Student: The target is an ABM domain-containing protein: MSAVVLPEPDADESGPYTHLGFAKAKPGHEEAVEELILGLVGPLRAESGCVEFHVHRDRADRSSFVIYEMFRSKAELEEHLGMQYVHDFRRDIQPHVEGPLRQQFLRMCSTHPAVGE

The starting minibinder is: MKKLSKKTFKLIAEYLREELGEKKAEKILKKIKKYFEKGDNEKFLEELFKEGIKEGIKAEELYEDIVFIDPKLQDLAYELWKKYKDKYQ

This is the structural model for those sequences.
């Protein structure tokens, strides 16, 4: 069972729940990191709670990656975080990154064109 | 930073029991519970890191698992990981 304490949405908040992950590859591991993160695309986008999922590399720093994920709700992100393939990813990426992945949780202040008005 | 929730404390307790077994986990929990009750997040997490590493949990694993449990702890856990990552190899 997934067991996380994510930041609560505001009482007046509507719309999807956004999460950013930041990975810093070790020198020479940039392609391994990219491959592992890209491996998430298929299974993550197949989750019914996924609104968007995109993988980015910093244009100025080949070693820096930004993982953008947006779920219909906090609860669906919690469900996602409990999935085995996510746990496998968290384990498999550790030898390739410089320090732990960092995370940011965001309130969407605009409306998303596909999920709300 | 806001005081840690009871849910966070419960999940950290379960984590310690899984990693170290009941006896070692209870010893650590006894030490950190007072800081949880006082709302002293810094002392709570520092004692958790020190004792967990002493009992054999790698600093990077402790960081990763604590932040997974409660991402609001990320900044403090990162500083503690930096402080303790080379101790108790």
């Amino acid at each position: 069972m997934s067991a996380v304490v994510l930041p609560e949405p505001d009482a007046d908040e509507s719309g999807p729940y956004t999460h950013l992950g930041f990975a810093k590859a070790k020198p020479g591991h940039e392609e391994a990191v990219e491959e592992l993160i890209l491996g998430l695309v298929g299974p993550l986008r197949a989750e019914s709670g996924c609104v968007e999922f995109h993988v980015h590399r910093d244009r100025a720093d080949r070693s820096s990656f930004v993982i953008y994920e947006m779920f219909r709700s906090k609860a669906e992100l919690e469900e996602h975080l409990g999935m085995q393939y996510v746990h496998d990813f968290r384990r498999d990426i550790q030898p390739h990154v410089e320090g732990p992945l960092r995370q940011q949780f965001l309130r969407m202040c605009s409306t998303h064109p596909a999920v709300g008005e | 930073m806001k005081k840690l929730s009871k849910k966070t404390f419960k999940l950290i307790a379960e984590y310690l029991r899984e990693e170290l077994g009941e006896k070692k986990a209870e010893k650590i929990l006894k030490k950190i519970k007072k800081y949880f009750e006082k709302g002293d997040n810094e002392k709570f997490l520092e004692e958790l890191f020190k004792e967990g590493i002493k009992e054999g949990i790698k600093a990077e694993e402790l960081y990763e698992d604590i932040v997974f449990i409660d991402p609001k702890l990320q900044d403090l856990a990162y500083e503690l990981w930096k402080k303790y990552k080379d101790k108790y190899q």

Tutor: Every structure and every effect on binding here is a computed prediction, not a measurement.

Student: The binder's Trp81 rests against the target's Gly99 and Pro100. Claim: Trp81→Tyr makes a better binder. Agree or disagree?

Tutor: Disagree; it is predicted to bind worse, with no reliable placement on the target. The smaller ring may cover that loop less well.

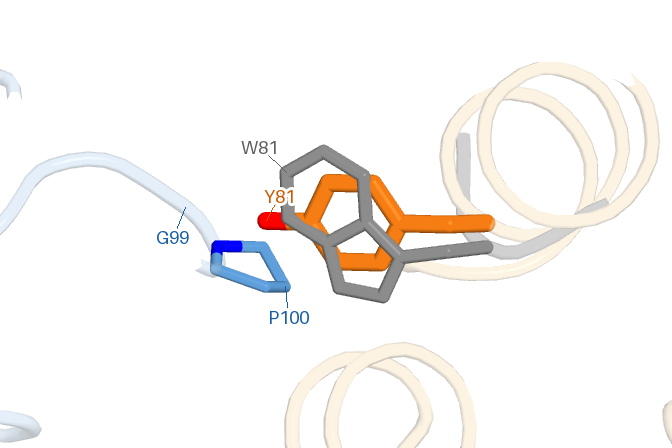
Trp81→Tyr beside target Gly99 and Pro100, with the old side chain gray, the new one orange and target residues blue. Only one of the repeated predictions is pictured each time, with dashes for its possible hydrogen bonds; the description keeps to bonds found in a majority of the models.

Student: Binder Tyr63 touches target Pro100, Glu64 forms a salt bridge with target Arg90, and Gln74 contacts target Arg102 and Gln103. What consequence do Tyr63→Trp, Glu64→Tyr and Gln74→Ser have together?

Tutor: Predicted binding weakens, and the docking becomes uncertain. Losing the charge pair may contribute, but the three effects can't be separated.

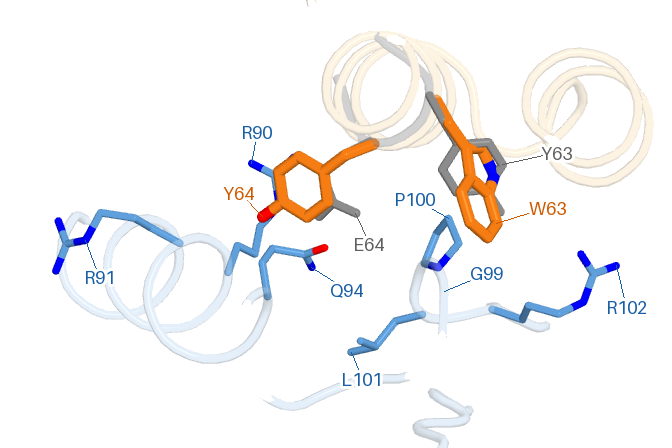
Glu64→Tyr and Tyr63→Trp overlaid on the earlier pose, near target Arg90, Gln94 and Pro100.

Student: Pro71, in the binder's fifth helix, lies against target Leu6 and Phe105. Is Pro71→Phe bad news?

Tutor: Neither good nor bad in the prediction, so proline stays. Phenylalanine keeps target Phe105 and trades Leu6 for Pro7, apparently an even exchange of nonpolar contacts.

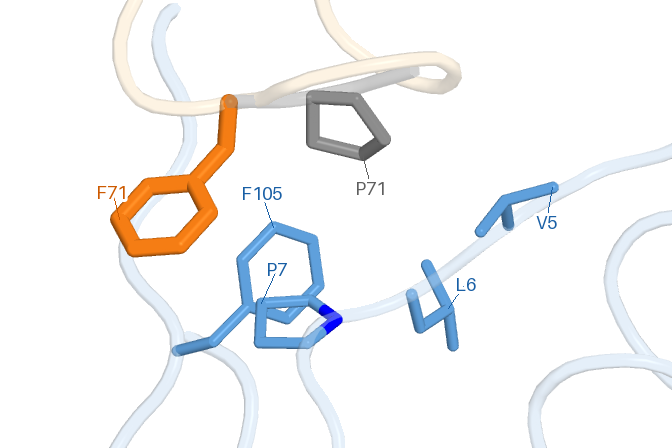
Pro71→Phe with target Val5, Leu6, Pro7 and Phe105.

Student: Binder Phe68 nestles among target Val4, Leu81, His87 and Arg90. Lys72 grazes target Val5, and Gln74 hydrogen-bonds to the backbone of target Gln103. Say whether combining Phe68→Glu, Lys72→Ile and Gln74→Glu hurts or helps.

Tutor: It hurts predicted binding, and no dependable complex emerges. Putting a charge where an aromatic ring was packed could be costly, though this mutant doesn't isolate that.

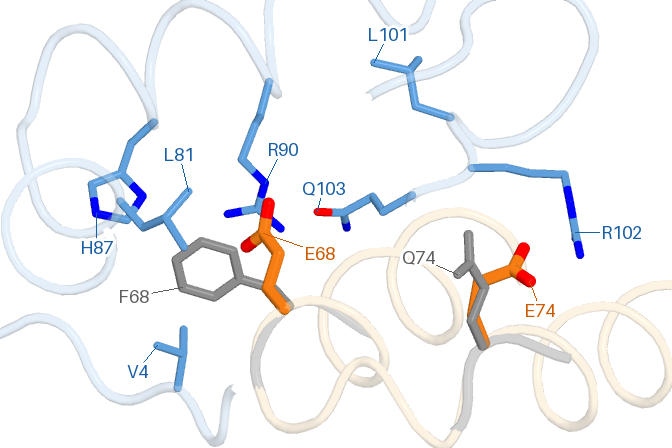
Phe68→Glu and Gln74→Glu overlaid on the earlier pose, near target Leu81, His87, Arg90 and Gln103.

Student: Ser5, in a binder loop, has no lasting target contact. Claim: Ser5→Gly, with Phe68→Ile and Gln74→Leu at the sites just described, beats the running best. Agree or disagree?

Tutor: Disagree; modelled binding is worse and the placement doubtful. Isoleucine may be a poor stand-in for a flat ring, and leucine's side chain cannot hydrogen-bond.

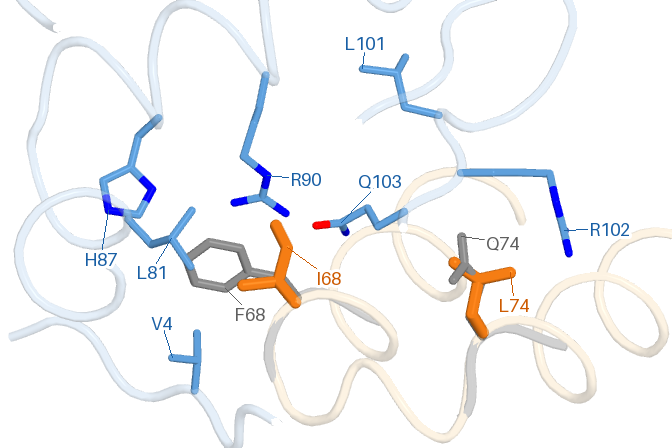
Phe68→Ile and Gln74→Leu overlaid on the earlier pose, near target Val4, His87, Arg102 and Gln103.

Student: Back at the tryptophan on target Gly99 and Pro100, what does Trp81→Phe do?

Tutor: Binding is expected to weaken, again without a trustworthy pose. Both smaller aromatics fall short, suggesting that this design relies on the broad indole ring.

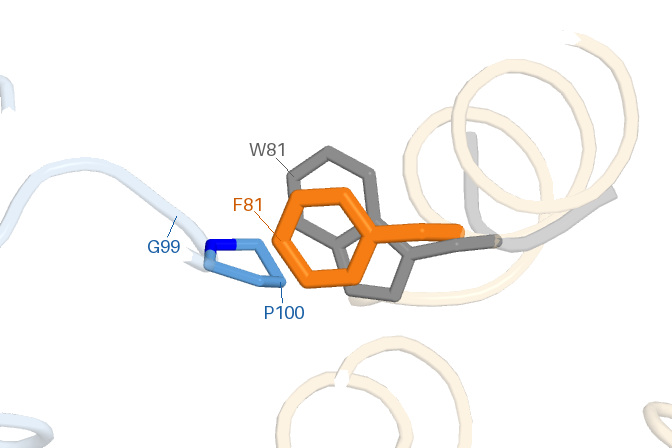
Trp81→Phe beside target Gly99 and Pro100.

Student: Binder Lys7 leans on target Val5, while Asp65 pairs with target Arg90, which Phe68 also touches. Are Lys7→Ile, Asp65→Glu and Phe68→Asp together bad news?

Tutor: Yes, predicted binding drops, and no contacts can be read reliably. Replacing the ring with a short acid is one plausible cause among the three.

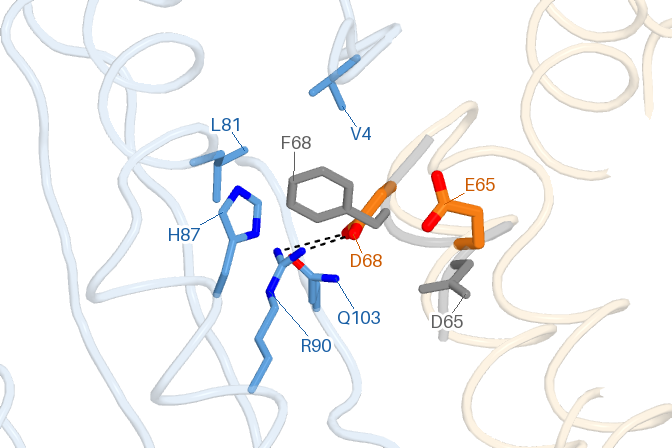
Phe68→Asp and Asp65→Glu near target Val4, Leu81, His87 and Arg90.

Student: Does Gln74→Ser alone hurt or help, given glutamine's hold on target Arg102 and Gln103?

Tutor: Neither, by prediction, and it isn't kept. Serine only brushes target Arg102, and the binder shifts. Its Ile69 loses a backbone hydrogen bond to target Val5, while its Leu11 gains contact with Val5, and its Tyr15 and Glu18 reach target Ser2. The gains may offset the losses.

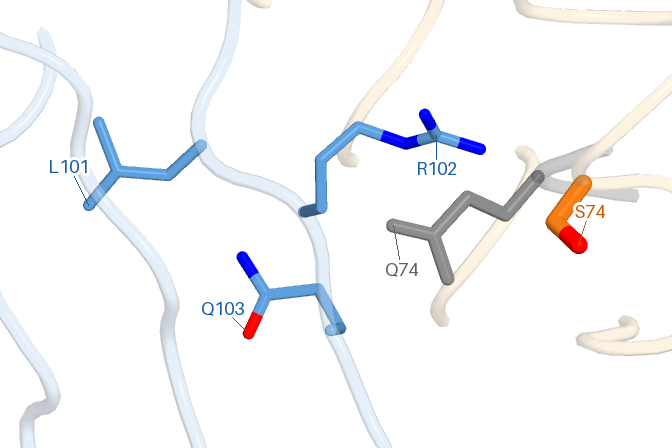
Gln74→Ser with target Leu101, Arg102 and Gln103.

Student: Claim: Phe68→Leu, replacing the ring amid target Val4, Leu81, His87 and Arg90, improves on the running best. Agree or disagree?

Tutor: Disagree; predicted binding is about equal, so the starting design stands. The binder moves, and its Leu68 takes over from Ile69 in the backbone bond to target Val5. That rearrangement may compensate for the missing ring.

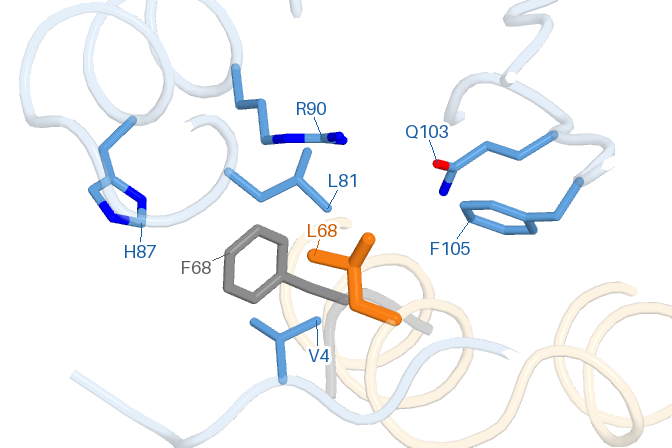
Phe68→Leu near target Val4, Leu81, His87 and Arg90.

Student: Tyr78, on the binder's fifth helix, sits against target Pro100. What follows from Tyr78→Glu?

Tutor: Predicted binding becomes stronger, making this the running best. Glu78 forms a salt bridge with target Arg102, already a partner of binder Asp75, so charge complementarity probably explains the gain. Binder Pro71 also picks up target Gln103, while Trp81 leaves target Gly99 and Pro100.

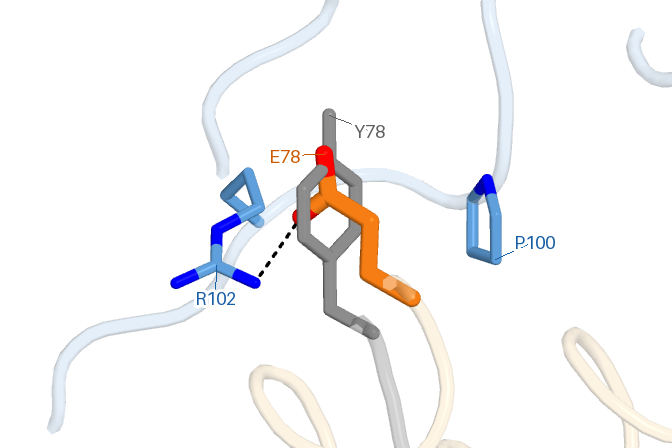
Tyr78→Glu with target Pro100 and Arg102.

Student: With Glu78 carried forward, binder Gln74 has backbone-involving hydrogen bonds to target Arg102 and Gln103. Is Gln74→Ser bad news here?

Tutor: Yes, it is expected to bind worse, with no settled docking. Serine is probably too short to keep glutamine's contacts, and the shift that accommodated it earlier may not suit a binder carrying Glu78.

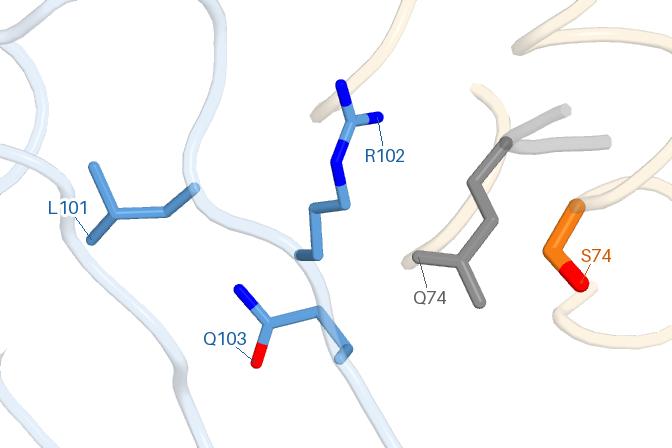
Gln74→Ser beside target Leu101, Arg102 and Gln103.

Student: Binder Trp81 now has no stable partner on the target. Say whether Trp81→Tyr hurts or helps.

Tutor: It helps predicted binding greatly and joins Glu78 in the running best. Tyr81 has no stable partner either, though binder Lys7 gains contact with target Met1 and a hydrogen bond to Ser2. Local contacts don't explain so large a gain, but tryptophan may have become replaceable once it left the target's loop.

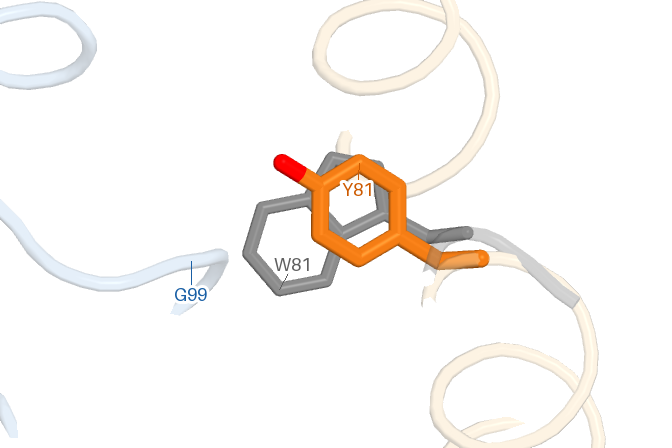
Trp81→Tyr with target Gly99.

Student: Glu60, in the binder's fourth helix, skims target Gln94. Claim: the Glu60→Leu mutant binds better than the running best. Agree or disagree?

Tutor: Disagree; it is modelled to bind worse. Leucine settles against Gln94, but binder Lys7 loses target Met1 and binder Val67 loses target Pro100. Those losses may outweigh the new contact.

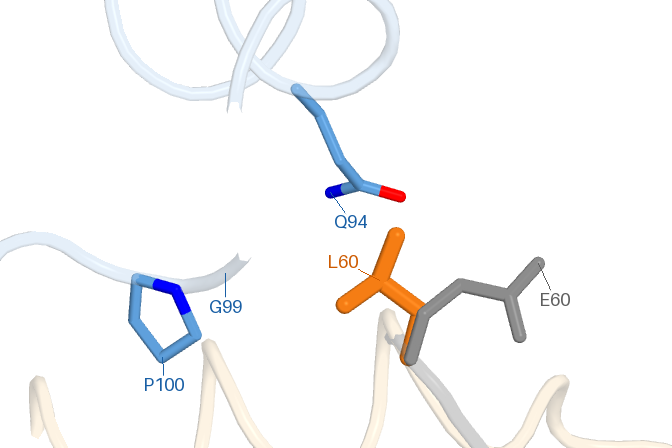
Glu60→Leu with target Gln94, Gly99 and Pro100.

Student: Binder Ser5 now just reaches target Val5, while Ala59 and Lys72 make no persistent target contact. What is the consequence of Ser5→Pro, Ala59→Pro and Lys72→Asn?

Tutor: Computed binding strengthens, and all three carry forward. Pro5 only grazes target Val5, Asn72 brushes target Pro7, and Pro59 stays clear, so contacts explain little. The prolines might stiffen the binder, but no single substitution can take the credit.

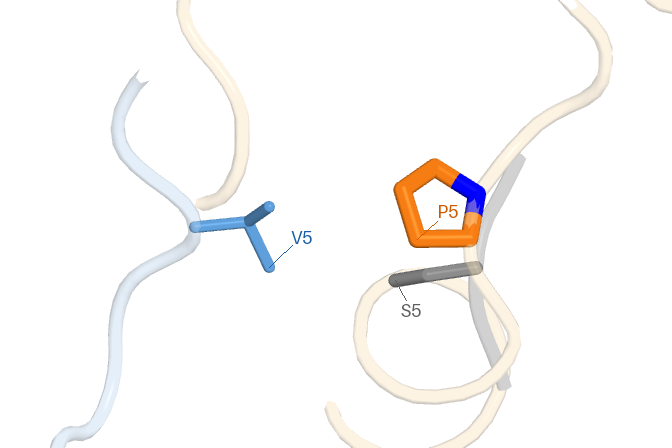
Ser5→Pro beside target Val5.

Student: In the binder's first helix, Thr8 lightly touches target Val5, and Leu11 covers target Ala3 and Val4. Binder Ile69 makes the backbone bond to Val5. Are Thr8→Tyr, Leu11→Glu and Ile69→Glu bad news?

Tutor: Yes, very bad for predicted binding. The pose changes: Tyr8 and Glu11 meet target Val5, Glu69 moves to target Pro7, and binder Lys7 loses its grip on target Ser2, Val4 and Val5. Two new acids probably suit this largely nonpolar stretch poorly, though the bulky tyrosine could contribute.

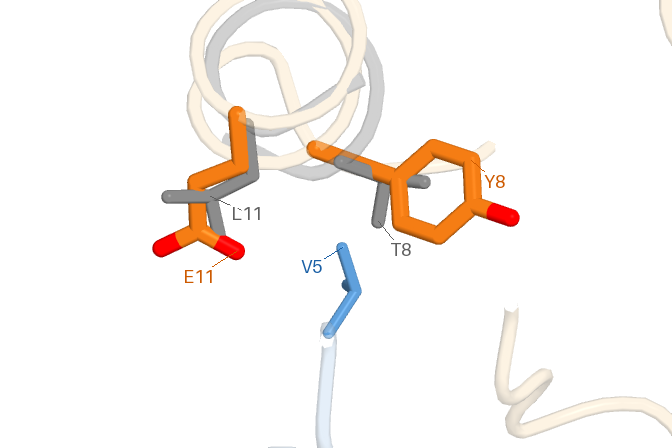
Leu11→Glu and Thr8→Tyr near target Val5, with the old binder overlaid on the new pose.

Student: Binder Phe68 still sits among target Val4, Leu81, His87 and Arg90. Does Phe68→Leu hurt or help this running best?

Tutor: It hurts badly in the prediction. Leucine retains only Arg90, which loses its salt bridge to binder Asp65. Binder Lys7 and Val67 also let go of target Ser2 and Pro100, respectively. Leucine seems unable to fill the site, and this time no shift compensates.

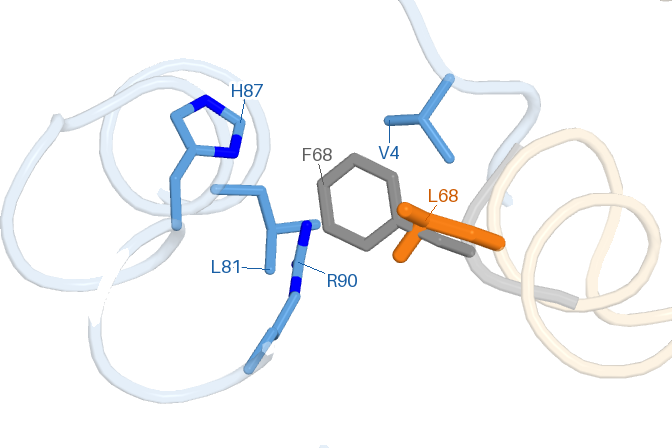
Phe68→Leu among target Val4, Leu81, His87 and Arg90.

Student: Binder Glu64 pairs with target Arg90, Pro71 touches target Leu6, Gln103 and Phe105, and Gln74 bonds to that Gln103's backbone. Claim: Glu64→Trp, Pro71→Val and Gln74→Leu make a better binder. Agree or disagree?

Tutor: Disagree; predicted binding is far worse. Trp64 spreads over target Gln94, Val97, Gly99 and Pro100, but has a backbone hydrogen bond to Arg90 in place of the salt bridge. Val71 loses Leu6, and Leu74 touches target Arg102 without bonding to Gln103. The added packing, even with a new salt bridge from binder Lys7 to the target's own Glu78, apparently cannot repay those losses.

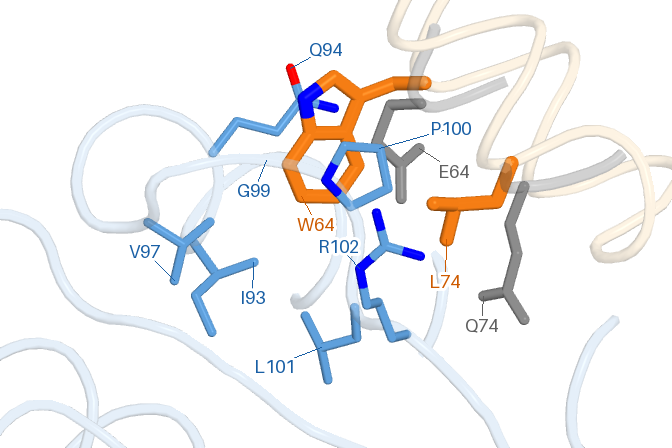
Glu64→Trp and Gln74→Leu near target Gln94, Val97, Pro100 and Arg102.

Student: Binder Leu11 rests on target Ala3 and Val4, Glu60 skims target Gln94, and Gln74 holds target Arg102 and Gln103. What do Leu11→Met, Glu60→Ser and Gln74→Asn do to binding?

Tutor: It is predicted to become much weaker, with no credible docking. Asparagine is one carbon shorter than glutamine and may not reach the target backbone, but the other substitutions could matter too.

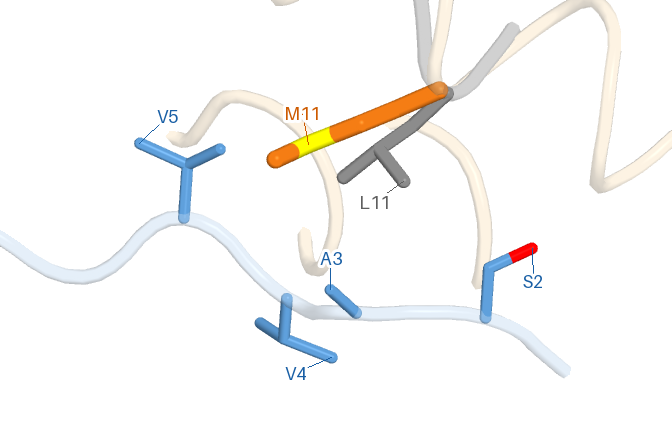
Leu11→Met with target Ser2, Ala3, Val4 and Val5.

Student: Which design is best overall?

Tutor: The one carrying Ser5→Pro, Ala59→Pro, Lys72→Asn, Tyr78→Glu and Trp81→Tyr. Its interface is confidently modelled, and it is predicted to bind far better than the start. Its sequence is: MKKLPKKTFKLIAEYLREELGEKKAEKILKKIKKYFEKGDNEKFLEELFKEGIKEGIKPEELYEDIVFIDPNLQDLAEELYKKYKDKYQ

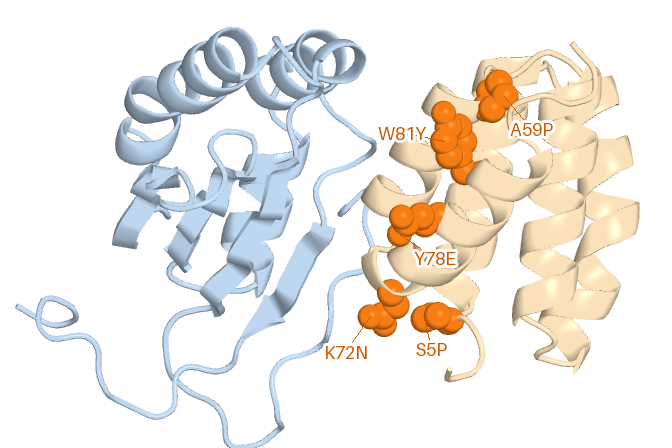
The final complex, with the target pale blue, the binder pale orange and side chains that differ from the start as orange spheres.

Student: What does this target want from a binder?

Tutor: The predictions favor phenylalanine at binder position 68, set among target Val4, Leu81, His87 and Arg90. They favor acids facing two target arginines: Glu64 and Asp65 for Arg90, and Asp75 and Glu78 for Arg102, though only Glu78 has its benefit isolated. At binder position 74, glutamine offers the reach and the amide to bond with the backbone of target Gln103.

The target's N-terminal stretch is held by binder Lys7's hydrogen bonds, nonpolar Leu11 and the backbone of Ile69. Binder Pro71 adds packing against target Leu6 and Phe105, while binder Tyr63 and Val67 cover target Pro100.

The predictions discourage shrinking binder residues 68 or 74 once Glu78 is present. They also disfavor combinations that put acids at binder positions 11, 68 or 69, or that trade polar bonds for hydrophobic bulk. Preferences depend on context: binder position 81 favors tryptophan while it touches the target's loop, and tyrosine once that contact is gone.